Scientist: The target is a YlxP-like protein from a SAR202 cluster bacterium: MNVAACVVTLHLFDTYSLKEKRSLIQSLMTQLRGRYNISLAEVESQEHLSLAVLGISCVNTGAAHAQETLDSVVRFIDSKIVGRAEVVDVQTEVLGGFNC

The starting design is an 83-residue minibinder: HSSERPLTFEEFIFMVIIFYREISKLVKERYGDGFDIAMLPYPDYTADIWVRRNGKLILYIYAKLDENDEVIILEEEEYEKPQ

A model of the two together, with the target as the first chain:
């Protein structure tokens, strides 16, 4: 079992309420779930309305395949949010060695 | 679903690892190898978990971690018969 994971930080343009922020993030997460076989959550409490943080992981028997999936996810996020938000940080990890 | 606060990243990873480890044992026993598991963990330590083989959904599980970090299955739905 190999876990590839990343933390993606988004800067959201022109978001003025928690409702607007949640709507945008939930829409993005729904699109990601529909396209990729990944685990997702909004992570880390952010007080600033213009910042959102997503935790993303892919669990696979092949570490290289899991990382390739996450790379594609980040590119998809980047392309989908043009004009509404931008990716400002990506921190990635591969957590291998969990044999089941 | 709870939306009162987000998980920390450490909580997210912990839940993914624990649920994957325990659910994969059940899935191997019931359906054999060759599956993928994906999940949505929530701040109340529950998760929606989907098991797929070759892109096709074979099992859905709603589960939680108890106070001892043990996995408790609350609901499940099979979309394919066990081997």
């Amino acid at each position: 079992m190999n876990v590839a994971a990343c933390v993606v930080t988004l800067h959201l343009f022109d978001t003025y309420s928690l409702k607007e922020k949640r709507s945008l993030i939930q829409s993005l997460m729904t699109q990601l779930r529909g396209r990729y076989n990944i685990s997702l959550a909004e992570v880390e409490s952010q007080e600033h309305l213009s910042l959102a943080v997503l935790g993303i992981s892919c669990v696979n028997t092949g570490a290289a395949h899991a990382q390739e999936t996450l790379d594609s996810v980040v590119r998809f996020i980047d392309s989908k949010i043009v004009g509404r938000a931008e990716v400002v940080d990506v921190q990635t990890e591969v957590l291998g060695g969990f044999n089941c | 679903h709870s939306s009162e606060r987000p998980l920390t990243f450490e909580e997210f990873i912990f839940m993914v690892i624990i649920f994957y480890r325990e659910i994969s044992k059940l899935v191997k026993e019931r359906y054999g190898d060759g599956f993928d598991i994906a999940m949505l963990p929530y701040p109340d330590y529950t998760a929606d978990i989907w098991v797929r083989r070759n892109g096709k959904l074979i099992l859905y599980i709603y589960a939680k971690l108890d106070e001892n970090d043990e996995v408790i299955i609350l609901e499940e739905e099979e979309y394919e018969k066990p081997q």

Where do they meet?

Colleague: The binder's first helix lies against the target's sheet, its first strand runs along target residues 38 to 40, and its opening loop sits by target Glu44. All structures and binding outcomes here are computational estimates, and none has been measured.

Scientist: What happens with methionine in place of the binder's Leu40?

Colleague: The calculation favors it, and it becomes the working design. Leucine touches target Arg33 and Leu40, whereas methionine keeps only Arg33. A flexible, unbranched chain may fit better along that arginine.

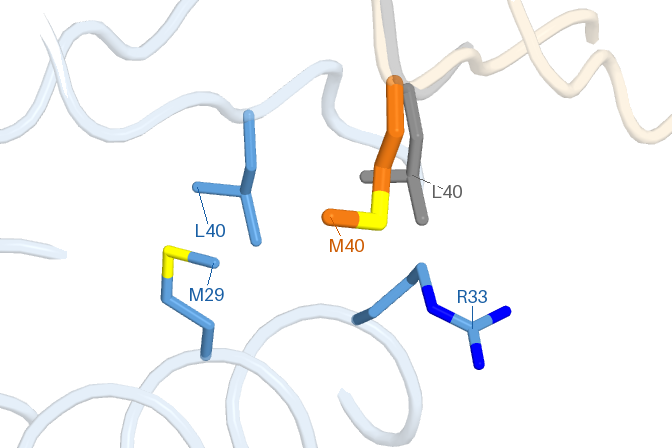
Methionine in place of binder Leu40 near target Met29, Arg33 and Leu40, with the old side chain gray, the new one orange and target residues blue. Here and below, any dashes link polar atoms that lie close in one sampled model; the text follows the consensus of the predictions, so the two can differ.

Scientist: And phenylalanine in place of Pro41, next along the strand?

Colleague: This is favored and carried forward. Proline only grazes the target and has no amide hydrogen to donate, while phenylalanine forms a backbone hydrogen bond with target Leu40. Binder Met39 trades its bond to target Ser39 for backbone pairing with Ile38, suggesting better-aligned strands. Binder Val16 also reaches target Ser57, and Asp36 bonds to target Asn37.

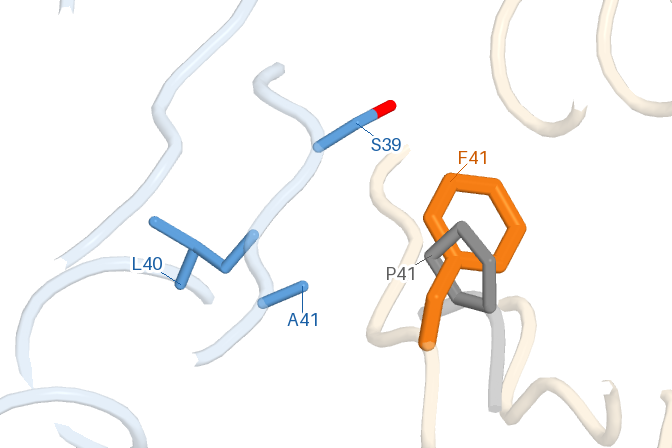
Phenylalanine in place of binder Pro41, beside target Ser39, Leu40 and Ala41.

Scientist: What about tryptophan in place of Phe41, with tyrosine in place of Trp50 on the second strand?

Colleague: The pair is strongly disfavored. Phe41 pairs with target Leu40 and Trp50 rests against target Arg33, but the variant yields no reliable bound arrangement. Crowding at 41 is possible, though the two substitutions cannot be separated.

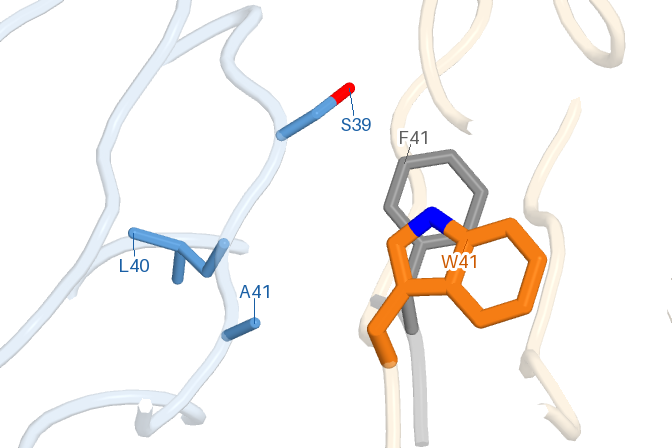
Tryptophan in place of binder Phe41, with target Ser39, Leu40 and Ala41.

Scientist: How does glutamine fare in place of Phe12, in the first helix?

Colleague: It is heavily disfavored. The ring covers target Ser39, Leu40, Ala41, Val43 and Gly55 through Ser57. Glutamine retains only Ala41 and Gly55, bonding to the latter's backbone, and binder Leu7 loses its pairing with target Glu44. One polar bond apparently cannot replace such broad packing.

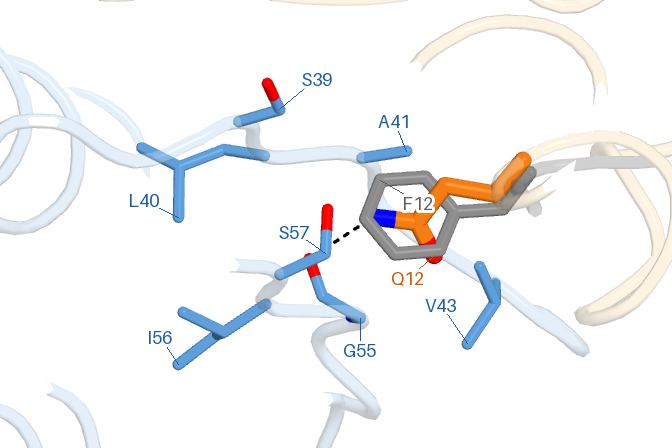
Glutamine in place of binder Phe12, over target Ala41, Val43, Gly55 and their neighbors.

Scientist: Suppose the first strand has phenylalanine in place of Asp36?

Colleague: The calculation disfavors that. The ring still touches target Asn37 but cannot make aspartate's hydrogen bond, and binder Met40 leaves target Arg33 as Ala38 meets it. A polar partner seems to suit the asparagine better.

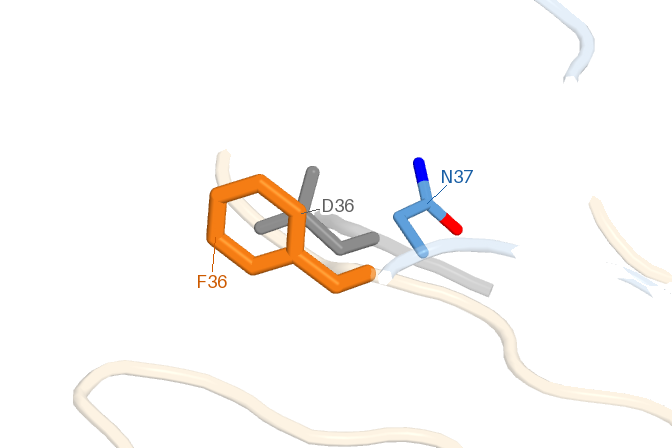
Phenylalanine in place of binder Asp36, beside target Asn37.

Scientist: And leucine in place of Phe41, with phenylalanine in place of Trp50?

Colleague: Together they are disfavored. The backbone bond to target Leu40 and the packing against target Arg33 both survive, so the contacts do not explain it. Both side chains shrink, and either could be responsible.

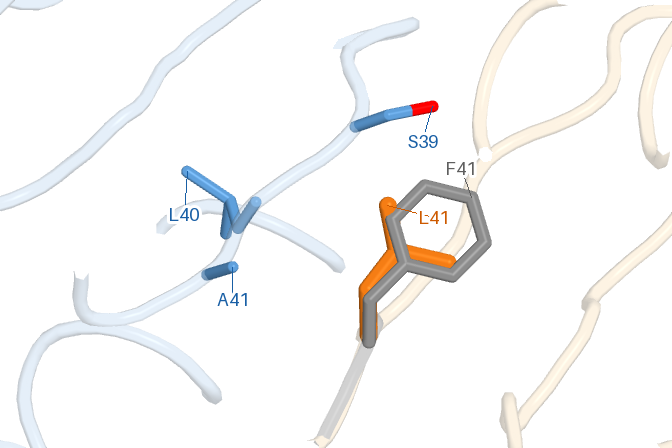
Leucine in place of binder Phe41, near target Ser39, Leu40 and Ala41.

Scientist: What of histidine in place of Tyr20 in the helix, plus lysine in place of Arg52 in the second strand?

Colleague: This combination is favored, and both enter the working design. Histidine keeps tyrosine's contact with target Val59 but gives up Met1. Arg52 sits close to the like-charged target Arg33, whereas lysine bonds to the backbone of target Gly34. Lysine is still positive, so better placement of the charge may help, but neither substitution can take the credit alone.

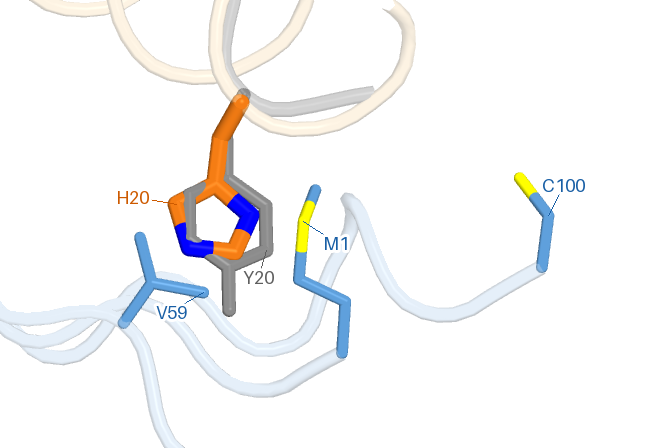
Histidine in place of binder Tyr20, with target Met1, Val59 and Cys100.

Scientist: How about tyrosine in place of Phe12, with arginine in place of Met40?

Colleague: That design is strongly disfavored, and no dependable complex emerges. Tyrosine adds a hydroxyl where Phe12 is closely packed on the target's sheet. Arginine brings positive charge where Met40 now touches target Met29 and Arg33. Either could plausibly disrupt the interface.

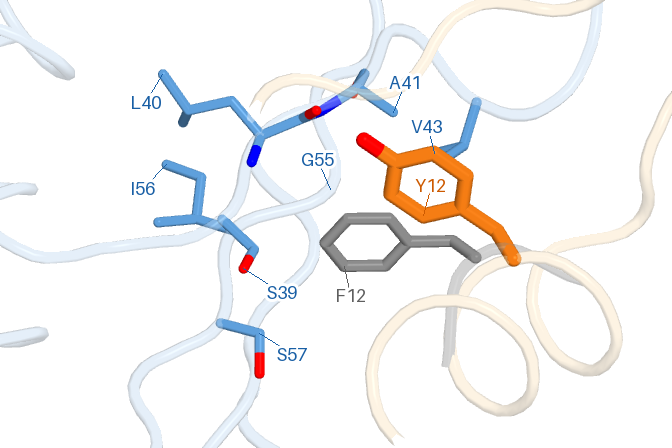
Tyrosine in place of binder Phe12, laid onto the earlier design's pose near target Ala41, Val43 and Gly55.

Scientist: Does arginine in place of Glu10 matter?

Colleague: The calculation is essentially indifferent, so Glu10 stays. Neither residue at this helix position touches the target consistently, which probably explains why reversing the charge does so little.

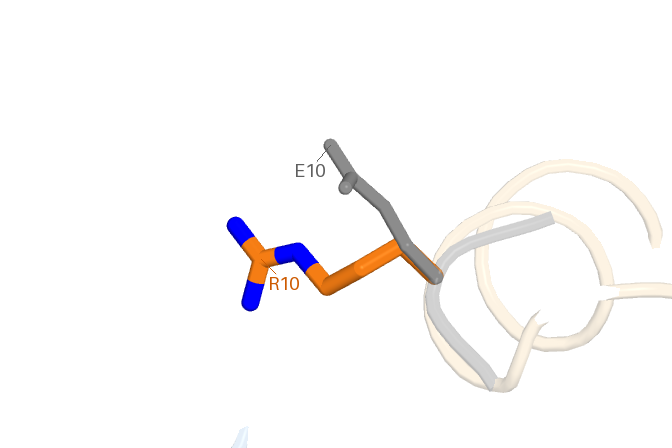
Arginine in place of binder Glu10, with no target residue close enough to draw.

Scientist: What follows from isoleucine in place of Ala38 on the first strand, with glutamine in place of Lys52?

Colleague: The pair is disfavored. Isoleucine packs against target Arg33, which alanine only brushes, but binder Met40 shifts from that arginine to target Leu40. Glutamine lacks lysine's bond to target Gly34, and binder Phe9 loses its bond to target Glu44. New contacts, including a bond from binder Tyr42 to target Gln26, apparently do not compensate.

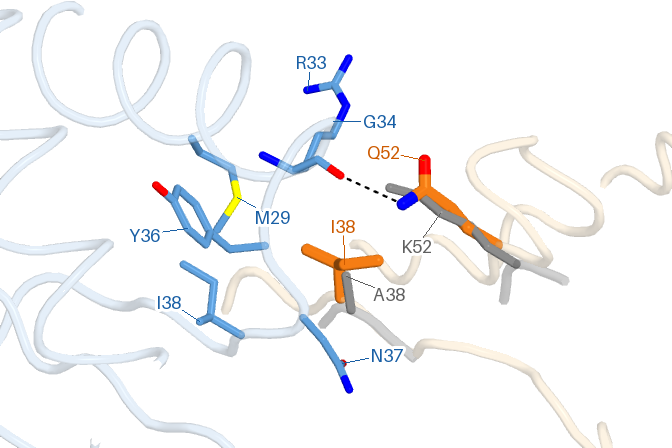
Isoleucine in place of binder Ala38 and glutamine in place of Lys52, around target Arg33, Gly34 and Ile38.

Scientist: And alanine in place of Arg21, in the helix?

Colleague: It is neither favored nor disfavored, and is not kept. Arginine has no lasting target contact and alanine merely grazes target Cys100, so little seems at stake.

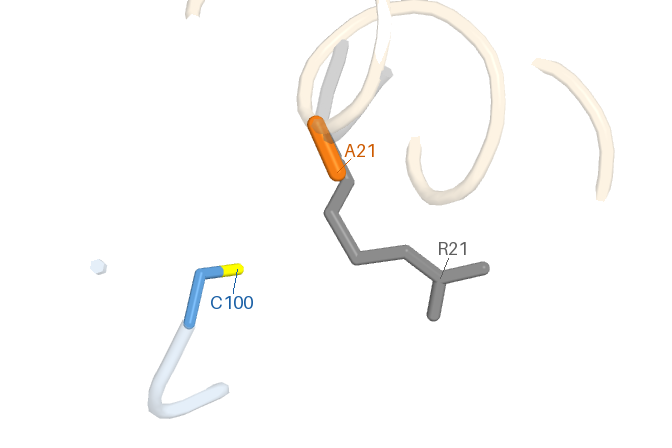
Alanine in place of binder Arg21, near target Cys100.

Scientist: What about valine in place of Ile13 and alanine in place of Val27, in the same helix?

Colleague: The prediction is about level, so the working design stands. Valine preserves the nonpolar contact with target Leu95, and position 27 has no consistent contact either way. Binder Lys52 loses its bond to target Gly34, suggesting that this bond is not essential.

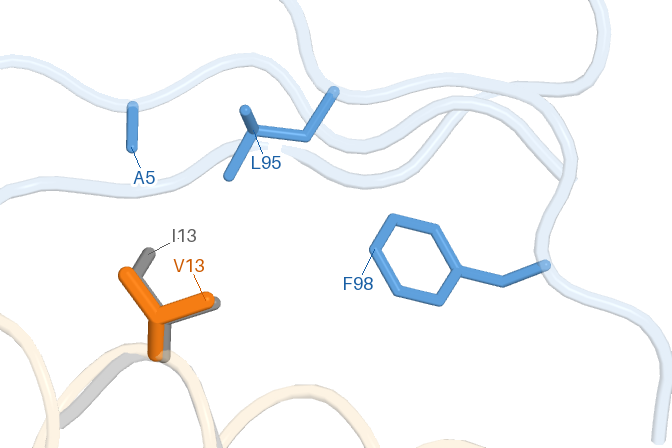
Valine in place of binder Ile13, near target Ala5, Leu95 and Phe98.

Scientist: And leucine in place of Ile13, with glutamine in place of Ala38?

Colleague: The calculation disfavors this design. Leucine still meets target Leu95, and glutamine bonds to the backbone of target Arg33 and Tyr36. However, binder Met39 swaps its pairing with target Ile38 for a bond to Ser39, Met40 leaves target Arg33, and Lys52 releases target Gly34. As with isoleucine, a larger residue at 38 may displace its neighbors, though neither design isolates that.

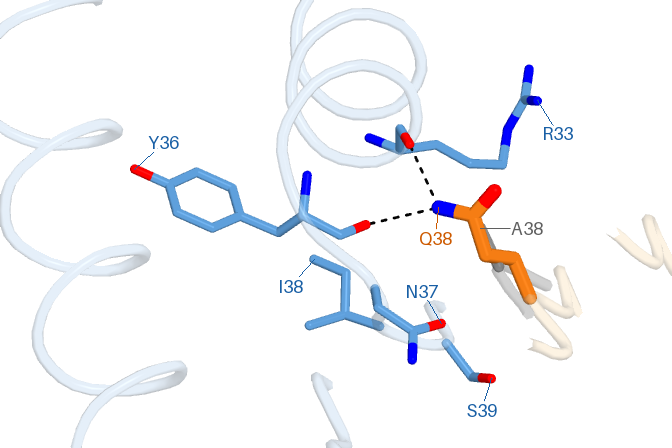
Glutamine in place of binder Ala38, beside target Arg33, Tyr36, Asn37 and Ile38.

Scientist: What does glycine do in place of Ser3?

Colleague: It leaves the prediction much the same and is not adopted. Neither residue in this opening loop holds on to the target, so extra flexibility presumably matters little.

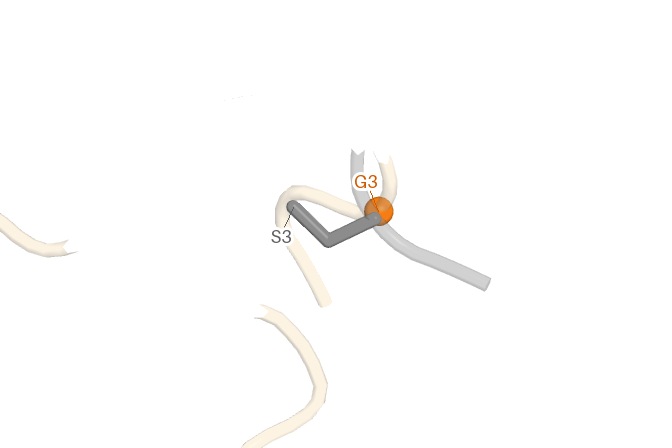
Glycine in place of binder Ser3, with no target residue near enough to show.

Scientist: How about valine in place of Phe41, with tyrosine in place of Trp50?

Colleague: They are disfavored. Pairing with target Leu40 and packing on target Arg33 persist, while binder Val16 moves from target Ser57 to Ser39, which offers no clear cause. Since Tyr50 allows a bound complex here, Trp41 is the likelier reason that the earlier pair lacks one.

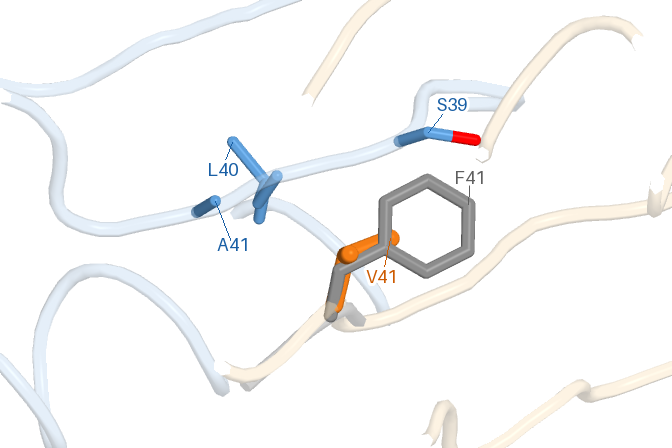
Valine in place of binder Phe41, with target Ser39, Leu40 and Ala41.

Scientist: And isoleucine in place of Met39?

Colleague: That substitution is disfavored. It keeps the backbone pairing with target Ile38 and Leu40 and the packing on Ser39. Elsewhere, binder Phe9 loses its bond to target Glu44, despite gains such as His20 bonding to target Ser39. The branched side chain may nudge the binder's position, but that is uncertain.

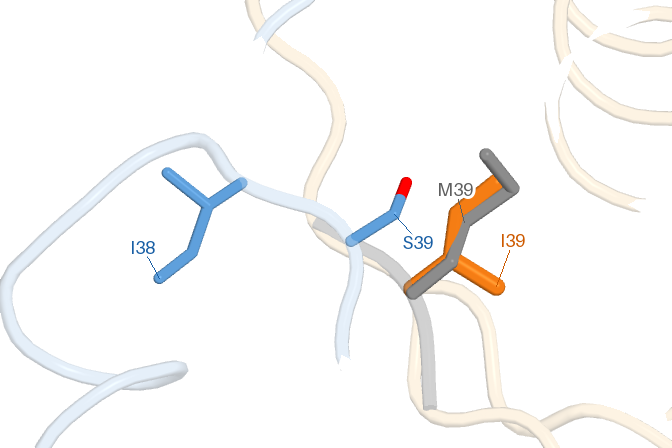
Isoleucine in place of binder Met39, against target Ile38 and Ser39.

Scientist: Which design comes out best overall?

Colleague: The one carrying His20, Met40, Phe41 and Lys52. It is strongly favored over the start, with a confidently predicted interface, and its sequence is: HSSERPLTFEEFIFMVIIFHREISKLVKERYGDGFDIAMMFYPDYTADIWVKRNGKLILYIYAKLDENDEVIILEEEEYEKPQ

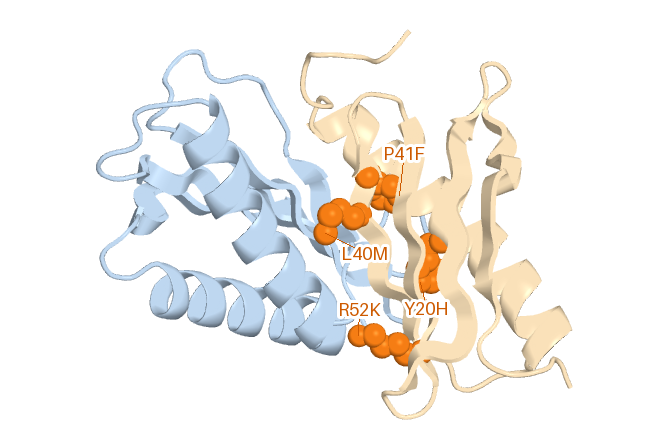
The whole final complex, with the target pale blue, the binder pale orange and side chains that differ from the start as orange spheres.

Scientist: So what does this target want from a binder?

Colleague: The predictions favor nonpolar packing on its sheet, centered on binder Phe12 and flanked by Phe9, Ile13, Val16 and Ile17, with the opening loop bonded to target Glu44. They also favor backbone pairing with target Ile38 and Leu40, through methionine at binder position 39 and phenylalanine at 41. Around target Arg33, the preferred set is flexible Met40, aromatic Trp50 and small Ala38, with polar Asp36 beside target Asn37. His20 and Lys52 are favored as a pair.

The predictions argue against glutamine at binder position 12, proline at 41, isoleucine at 39 and phenylalanine at 36. Paired substitutions also suggest avoiding tyrosine at 12, bulk at 38, positive charge at 40 and tryptophan at 41. Positions 3, 10, 21 and 27 appear to matter little.